A helical patch on the DUF1937 domain-containing protein from Desulfovibrionaceae poses a problem of shape and polarity. Its nonpolar side chains form an uneven surface, with acidic and amide groups among them and a loop tryptophan nearby. A binder must cover the nonpolar atoms closely while leaving the polar groups either solvated or paired.

The target sequence is: MVRRIYLASPYTSPDEIQCICRYGQVCLMTAQLLREGHLVFSPIAHSHPLAGYGLPVEFEFWQRHCLSFLETWATDLWVLTLWGWEDSRGVNAEIEFARQRGLPVSLINLLGQTEPYHV

The starting binder is a nanobody, numbered sequentially along its chain: QVQLVESGGGLVQAGGSLRLSCAASGRTDGILLMGWFRQAPGKEREFVAVVFWNMELKDYAHSVKGRFTISRDNAKNTVYLQMNSLKPEDTAVYYCAVFQFSDSDQPSTYWGQGTQVTVSS

Folding the sequences together gives this model.
């Protein structure tokens, strides 16, 4: 069965360089998973390049847009465990959404190793 | 600690070009990305360009895209900024930055001393 993976990852930081680093790291993981034949949506890989086109910066705008993919398309929520992911407002909201809907949640590290996440 | 040494700044007429260099030395075994920020008098420091150290990904501020090119030489731990079609608005102190792991599990940003770029009209 082909998985449809919503790949959650942290982004927002007071350090702009960390935001850029987080974007690049999830792009690398997204590309690797696509190469392996997975279907992957990364909210950060999707939204970061769009920020320069005059879109709203509010958390609620991006959360509503991206959660529509988690609600209607995804079969799995995977969380890329970049430093600080446990404190991410966006990641925690996505985990809670998945818990309420009974969607499987897994953690994935930068080496591509996965493990189930029991909420 | 990592040390960053910038070079290549100077005075140039509008429409001209400059190439900045930044060499990292000391503890460099954890570089995730390097790049450039700039600060004009009375303004906040702003992003210019970054390059990722171990992947083919670059990012630019909208105001410099198409005019500036960032590149890297991993063997020399050096990042370069080729600045073409310079405008007076590009006048600033340009800072090299590195984002890396060092002695801790938490990556941090380290800054160079800055190099002045002045573009005369």
């Amino acid at each position: 069965m082909v998985r449809r993976i919503y790949l959650a990852s942290p982004y927002t930081s007071p350090d702009e360089i960390q935001c850029i680093c987080r974007y690049g790291q999830v792009c690398l993981m997204t590309a690797q998973l696509l190469r392996e034949g997975h279907l992957v949506f990364s909210p950060i890989a999707h939204s970061h390049p769009l920020a320069g086109y005059g879109l709203p910066v509010e958390f609620e705008f991006w959360q509503r847009h991206c959660l529509s993919f988690l609600e209607t398309w995804a079969t799995d929520l995977w969380v890329l465990t970049l430093w600080g992911w446990e404190d991410s407002r966006g990641v925690n909201a996505e985990i809670e959404f998945a818990r309420q809907r009974g969607l499987p949640v897994s953690l994935i590290n930068l080496l591509g190793q996965t493990e189930p996440y029991h909420v | 600690q990592v040390q960053l040494v910038e070079s290549g700044g100077g005075l140039v007429q509008a429409g001209g070009s400059l190439r900045l260099s930044c060499a990292a030395s000391g503890r460099t075994d954890g570089i995730l990305l390097m790049g450039w920020f700039r600060q004009a008098p009375g303004k906040e420091r702003e992003f210019v360009a970054v390059v990722f150290w171990n992947m083919e990904l670059k990012d630019y501020a909208h105001s410099v895209k198409g005019r500036f090119t960032i590149s890297r030489d991993n063997a020399k731990n050096t990042v370069y900024l080729q600045m073409n079609s310079l405008k007076p608005e590009d006048t600033a102190v340009y800072y090299c930055a590195v984002f890396q792991f060092s002695d801790s599990d938490q990556p941090s940003t380290y800054w160079g001393q800055g190099t002045q770029v002045t573009v005369s009209s």

At the start, the binder's Leu32, Leu33, Val50, Phe52 and Phe99, helped by framework aromatics, gather around target Ile17, Ile20 and Cys21. Binder Met55 reaches target Leu28, and CDR3 meets target Asp15 and Trp83. All structures and effects of edits described here come from computational prediction, not from measurement.

## Step 1: Positions 55, 99 and 106

M55L+F99Q+Q106M is predicted to impair binding relative to the start. Binder Leu55 still meets target Leu28, and Met106 still lies against target Trp83. Gln99 keeps the phenylalanine's contacts with target Ile17 and Cys21 but loses Gln18. These modest differences do not single out a cause, and the starting design is retained.

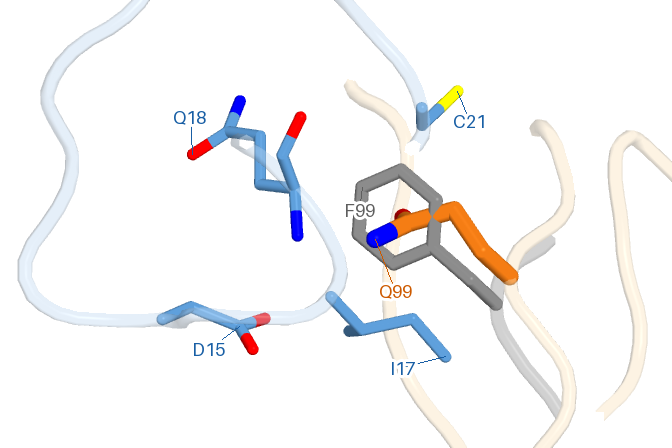
F99Q is shown beside target Asp15, Ile17, Gln18 and Cys21, with the old side chain gray, the new one orange and target residues blue. Here and below, any dashes link polar atoms that lie close in one sampled model; the text goes by what most predictions agree on, which may be fewer bonds.

## Step 2: Positions 106 and 109

With Q106E+T109S, predicted binding is stronger. Binder Glu106 rests on target Trp83 as glutamine does, while Ser109 preserves threonine's hydrogen bond to target Asp15 and its contact with Ile17. The binder gains a charge and sheds a methyl group, but the unchanged contacts leave the benefit unexplained. Both edits enter the best design so far.

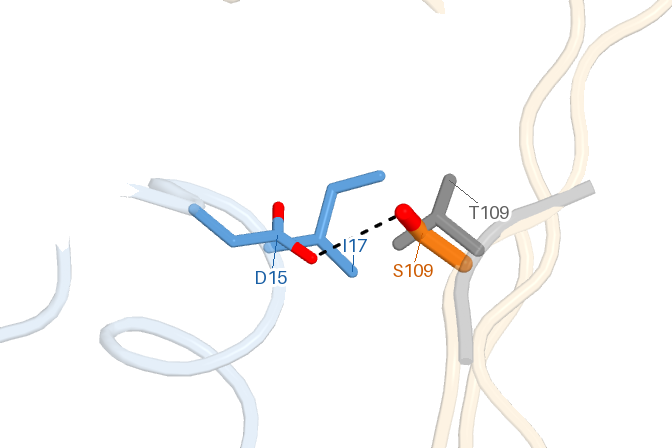
T109S is shown with target Asp15 and Ile17.

## Step 3: Positions 32, 52 and 55

L32I+F52N+M55I is predicted to be strongly deleterious. Binder Phe52 spans target Ile20, Cys21 and Gly24, whereas the small, polar Asn52 only grazes Gly24. Ile55 keeps target Leu28 but not Gly24, and Ile32 stays on target Cys21. Losing the ring's broad surface is a likely contributor. The edits are dropped.

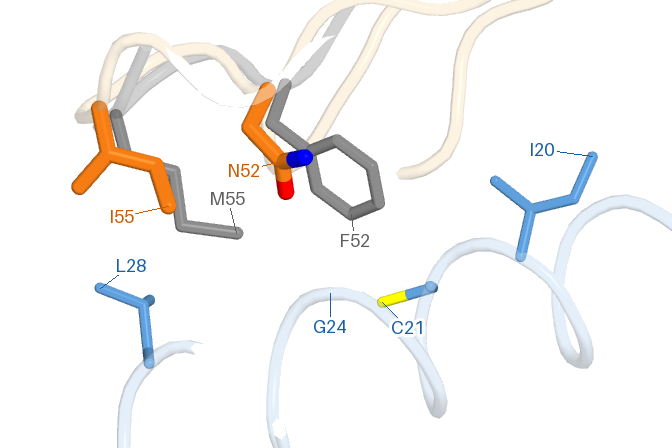
F52N+M55I is shown with target Ile20, Cys21, Gly24 and Leu28.

## Step 4: Positions 99, 105 and 106

F99E+D105E+E106D leaves predicted binding about the same. Binder Glu99 still touches target Ile17 and Cys21, but loses Gln18 and brings a like charge near Asp15. Residues 105 and 106 largely withdraw from target Trp83, and binder Ser109 and Trp111 leave target Ile17. The contacts do not explain this tolerance, though it suggests that a ring at 99 is dispensable. The edits are not kept.

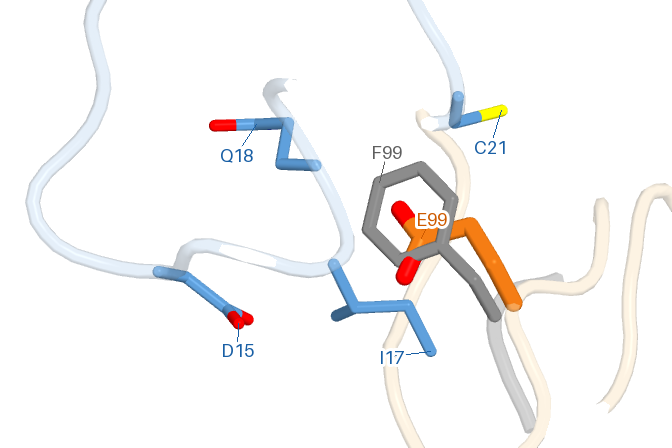
F99E is shown among target Asp15, Ile17, Gln18 and Cys21.

## Step 5: Positions 104 and 107

After S104T+P107V, predicted binding is weaker. Neither residue at 104 makes a steady contact. Binder Pro107 lies on target Trp83, while Val107 meets Cys21 instead. Binder Leu33 also loses target Ile17, and Phe99 loses target Gln18 and Cys21. Proline's restricted backbone may help arrange this packing. Both edits are discarded.

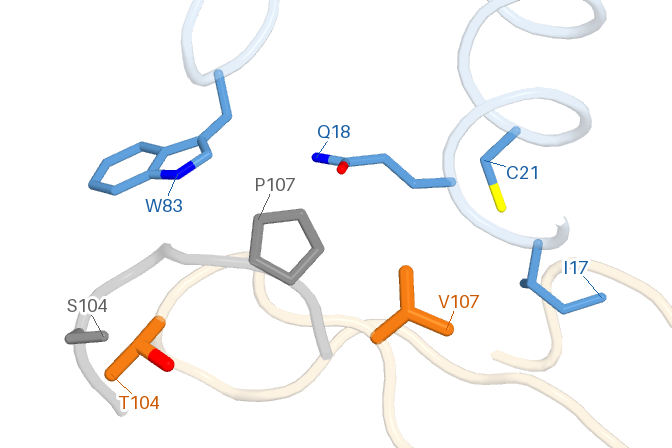
S104T+P107V is shown with target Ile17, Gln18, Cys21 and Trp83.

## Step 6: Positions 33 and 52

L33F+F52L is predicted to impair binding severely, and the complex cannot be modelled with confidence. In the best design so far, which stands, binder Leu33 and Phe52 both bear on target Ile20 and Cys21. The swap preserves composition, so the placement of nonpolar bulk appears to matter.

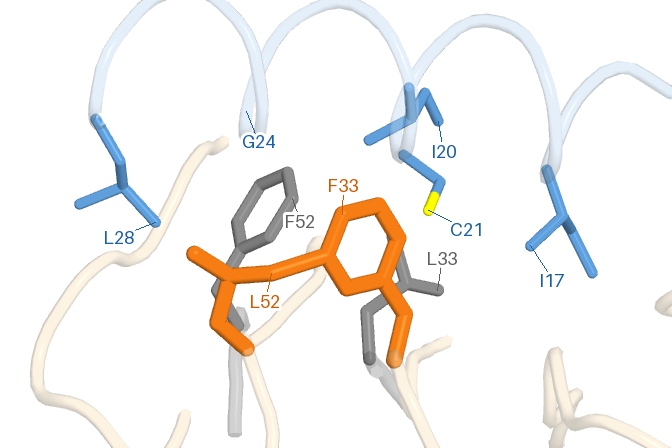
L33F+F52L is shown with target Ile17, Ile20, Cys21, Gly24 and Leu28.

## Step 7: Positions 99 and 105

F99Y+D105N is predicted to be neutral. Binder Tyr99 retains the ring's contacts and adds a hydrogen bond to target Gln18. Asn105 only brushes target Trp83, and binder Ser109 loses target Ile17. These losses, or the cost of desolvating a hydroxyl, may offset the new bond. Neither edit is adopted.

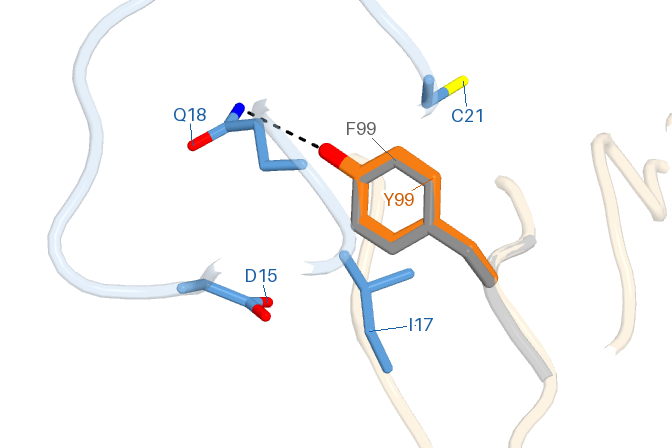
F99Y is shown beside target Asp15, Ile17, Gln18 and Cys21.

## Step 8: Positions 32, 52 and 106

L32V+F52Y+E106S gives weaker predicted binding and is set aside. Binder Val32 and Ser106 keep their target partners, Cys21 and Trp83. Tyr52 hydrogen-bonds to the target backbone at Ile20 and Gly24, but of phenylalanine's nonpolar contacts only Gly24 remains. A helical backbone is already hydrogen-bonded internally, so the new bonds may be poor compensation.

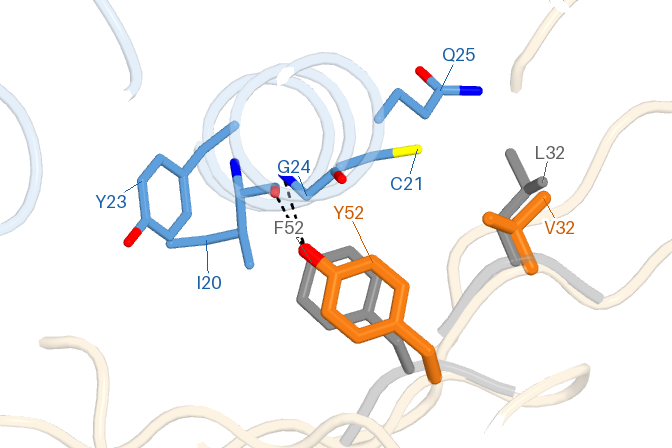
L32V+F52Y is shown with target Ile20, Cys21, Tyr23, Gly24 and Gln25.

## Step 9: Positions 32 and 52

With L32I+F52I, predicted binding is much weaker. Binder Ile32 stays on target Cys21, but Ile52 reaches only target Gly24, giving up Ile20 and Cys21. A branched chain seems a poor substitute for the flat ring, even though binder Phe37 gains target Ile20 and binder Arg45 forms a salt bridge with target Glu16. The pair is rejected.

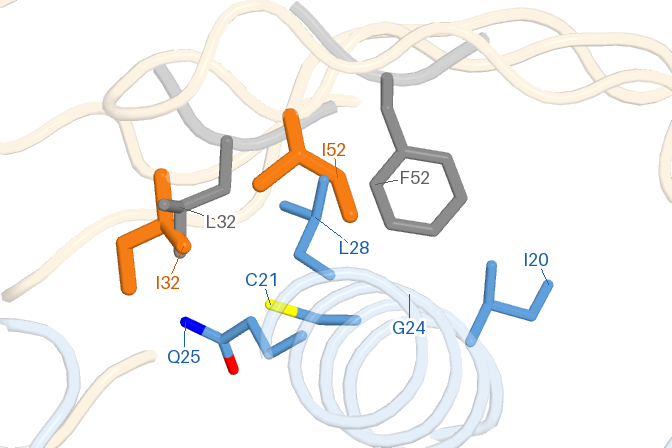
L32I+F52I is shown with target Ile20, Cys21, Gly24, Gln25 and Leu28.

## Step 10: Positions 32, 97 and 105

L32T+A97F+D105F is predicted to be deleterious. Binder Thr32 scarcely reaches target Cys21, and Phe105 loses aspartate's contact with target Trp83. Phe97 presses on target Ile17, which alanine only skims, while binder Leu33 and Ser109 lose that same residue. The added ring may simply displace existing packing. None of the edits is kept.

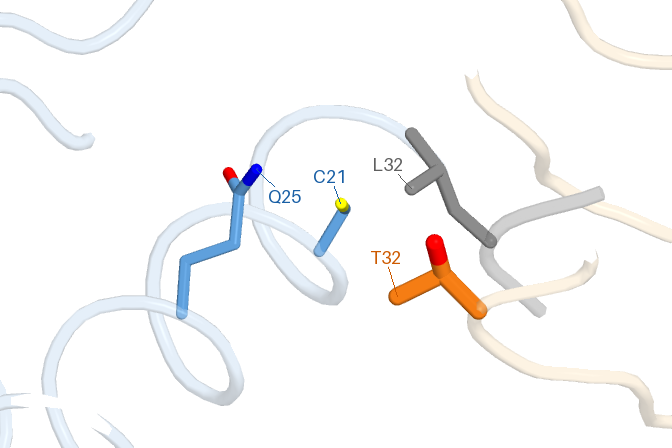
L32T is shown beside target Cys21 and Gln25.

## Step 11: Positions 33, 99 and 106

L33N+F99Q+E106G is predicted to impair binding greatly and is discarded. No reliable complex emerges, so only the old contacts offer clues. Binder Leu33 and Phe99 both cover target Ile17 and Cys21, and two amides would probably suit that nonpolar surface poorly. Glycine at 106 also removes a side chain next to target Trp83.

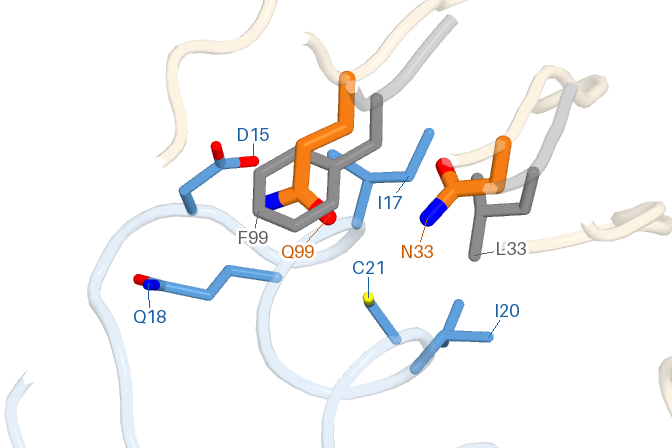
L33N+F99Q is shown with target Asp15, Ile17, Gln18, Ile20 and Cys21.

## Step 12: Positions 52 and 55

For F52I+M55L, predicted binding is weaker. Binder Ile52 again loses target Ile20 and Cys21, while Leu55 holds target Leu28 but loses Gly24. Both replacements are nonpolar, which points to reduced coverage of the helix as the likely cost. The best design so far is unchanged.

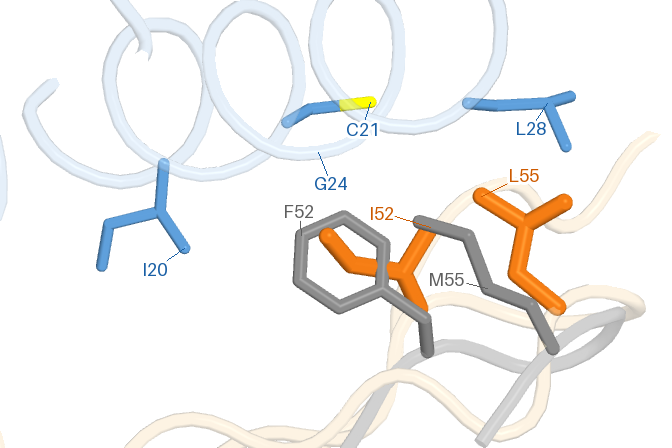
F52I+M55L is shown with target Ile20, Cys21, Gly24 and Leu28.

## Step 13: Positions 59, 97 and 107

D59N+A97V+P107N is predicted to be highly deleterious. Binder Asn59 trades a hydrogen bond with target His48 for contact with Ile20, Asn107 leaves target Trp83 to hydrogen-bond with Gln25, and Val97 finds no steady partner. Binder Phe52, Phe99 and Ser109 lose target Cys21, Gln18 and Asp15, respectively. Such scattered changes suggest a shifted interface, attributable to no single edit. All three are dropped.

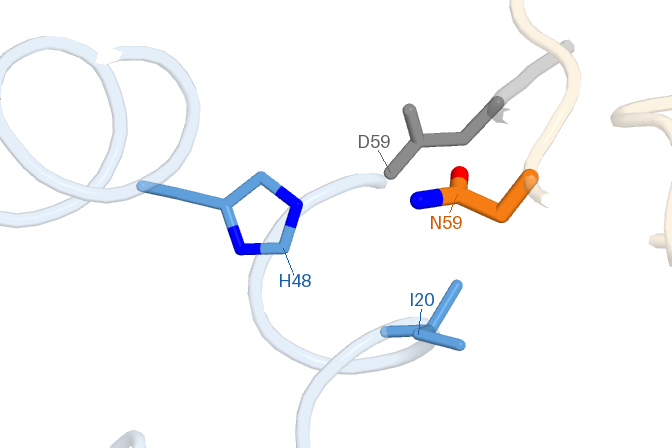
D59N is shown with target Ile20 and His48.

## Step 14: Positions 33, 52 and 99

L33I+F52I+F99Y is predicted to impair binding. Binder Ile33 keeps leucine's contacts, and Tyr99 again hydrogen-bonds to target Gln18 as binder Ser109 loses target Ile17. Ile52 once more meets only target Gly24. Since F99Y is tolerated in step 7, the missing ring at 52 is the likelier cause, although L33I may contribute. The edits are not retained.

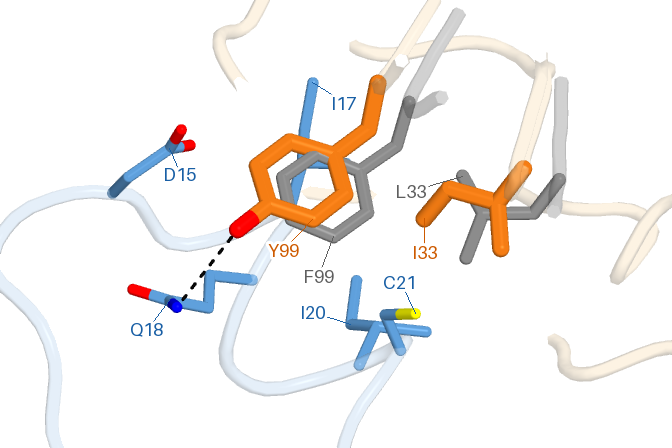
L33I+F99Y is shown with target Asp15, Ile17, Gln18, Ile20 and Cys21.

## Step 15: Positions 32, 105 and 109

With L32M+D105S+S109R, predicted binding is weaker. Binder Met32 adds target Gln25, while Ser105 makes only glancing contacts around target Trp83. Arg109 replaces the hydrogen bond to target Asp15 with a salt bridge but leaves Ile17. Binder Leu33, Phe52 and Phe99 lose target Ile17, Cys21 and Gln18, respectively, which may outweigh the new ion pair. The set is discarded.

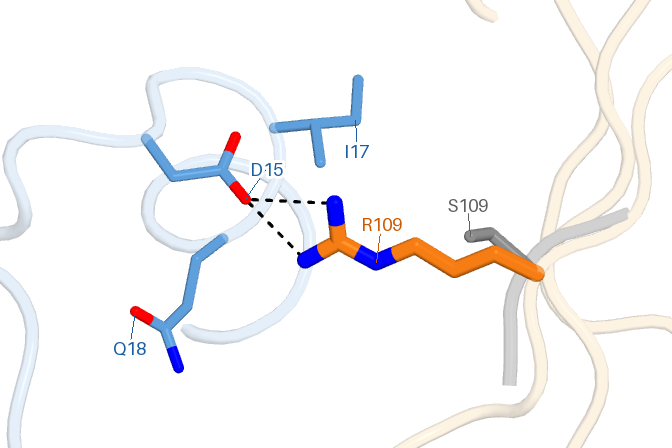
S109R is shown with target Asp15, Ile17 and Gln18, the old binder superimposed on the new pose.

## Step 16: Positions 55, 56 and 57

M55G+E56D+L57W is predicted to improve binding greatly. Binder Leu57 touches only target Gly24, whereas Trp57 spreads over target Ile20, Tyr23, Gly24 and Leu28. Gly55 gives up methionine's contacts, and Asp56 just grazes target Leu28. Binder Phe52 gains target Gln25 and Leu28, and binder Phe37 gains target Ile20.

Lacking a side chain, target Gly24 plausibly lets the broad indole lie close to the helix, and removing the methionine may make room for both aromatic side chains. The edits are not tested separately, and all three join the best design so far.

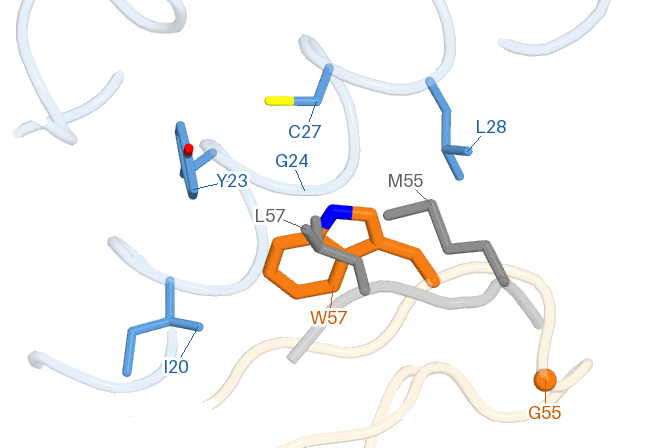
M55G+L57W is shown with target Ile20, Tyr23, Gly24, Cys27 and Leu28.

## Step 17: Positions 52 and 107

After F52K+P107V, predicted binding is far weaker, and the binder's placement is uncertain. Binder Phe52 covers target Cys21, Gly24, Gln25 and Leu28, where burying lysine's charge would probably be costly. Replacing binder Pro107 may also disturb the loop beside target Trp83. Neither edit is kept.

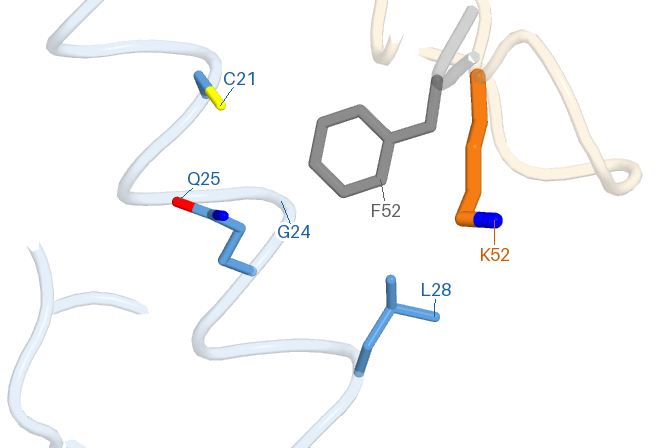
F52K is shown with target Cys21, Gly24, Gln25 and Leu28.

## What the target asks of a binder

The best design overall carries M55G+E56D+L57W+Q106E+T109S. Its interface is modelled with confidence, and its predicted binding is much stronger than that of the start.

Its sequence is: QVQLVESGGGLVQAGGSLRLSCAASGRTDGILLMGWFRQAPGKEREFVAVVFWNGDWKDYAHSVKGRFTISRDNAKNTVYLQMNSLKPEDTAVYYCAVFQFSDSDEPSSYWGQGTQVTVSS

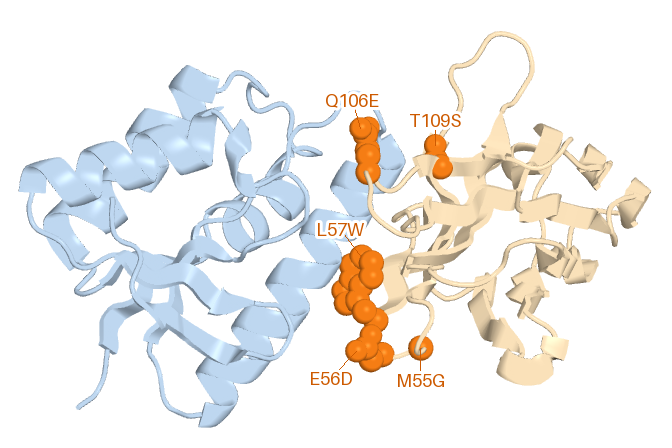
The whole final complex is shown with the target pale blue, the binder pale orange and side chains that differ from the start as orange spheres.

The predictions favor broad aromatic cover around target Gly24, supplied by binder Phe52 and by Trp57 in the company of Gly55 and Asp56. They also favor keeping binder Leu32, Leu33 and the framework aromatics around target Ile17, Ile20 and Cys21, and binder Pro107 beside target Trp83. At the polar edge, they prefer binder Glu106 together with Ser109, a small hydrogen-bonding partner for target Asp15. Binder positions 99 and 105 appear more permissive, with tyrosine or glutamate at 99 tolerated in some combinations.

Because edits always come in groups, the cautions are inferences. Every set that replaces binder Leu32, Leu33, Phe52 or Pro107 has weaker predicted binding, even when the replacement is conservative. The predictions argue against polar or aliphatic substitutes for the ring at 52, and against hydrogen bonds or salt bridges gained at the expense of close packing on the helix.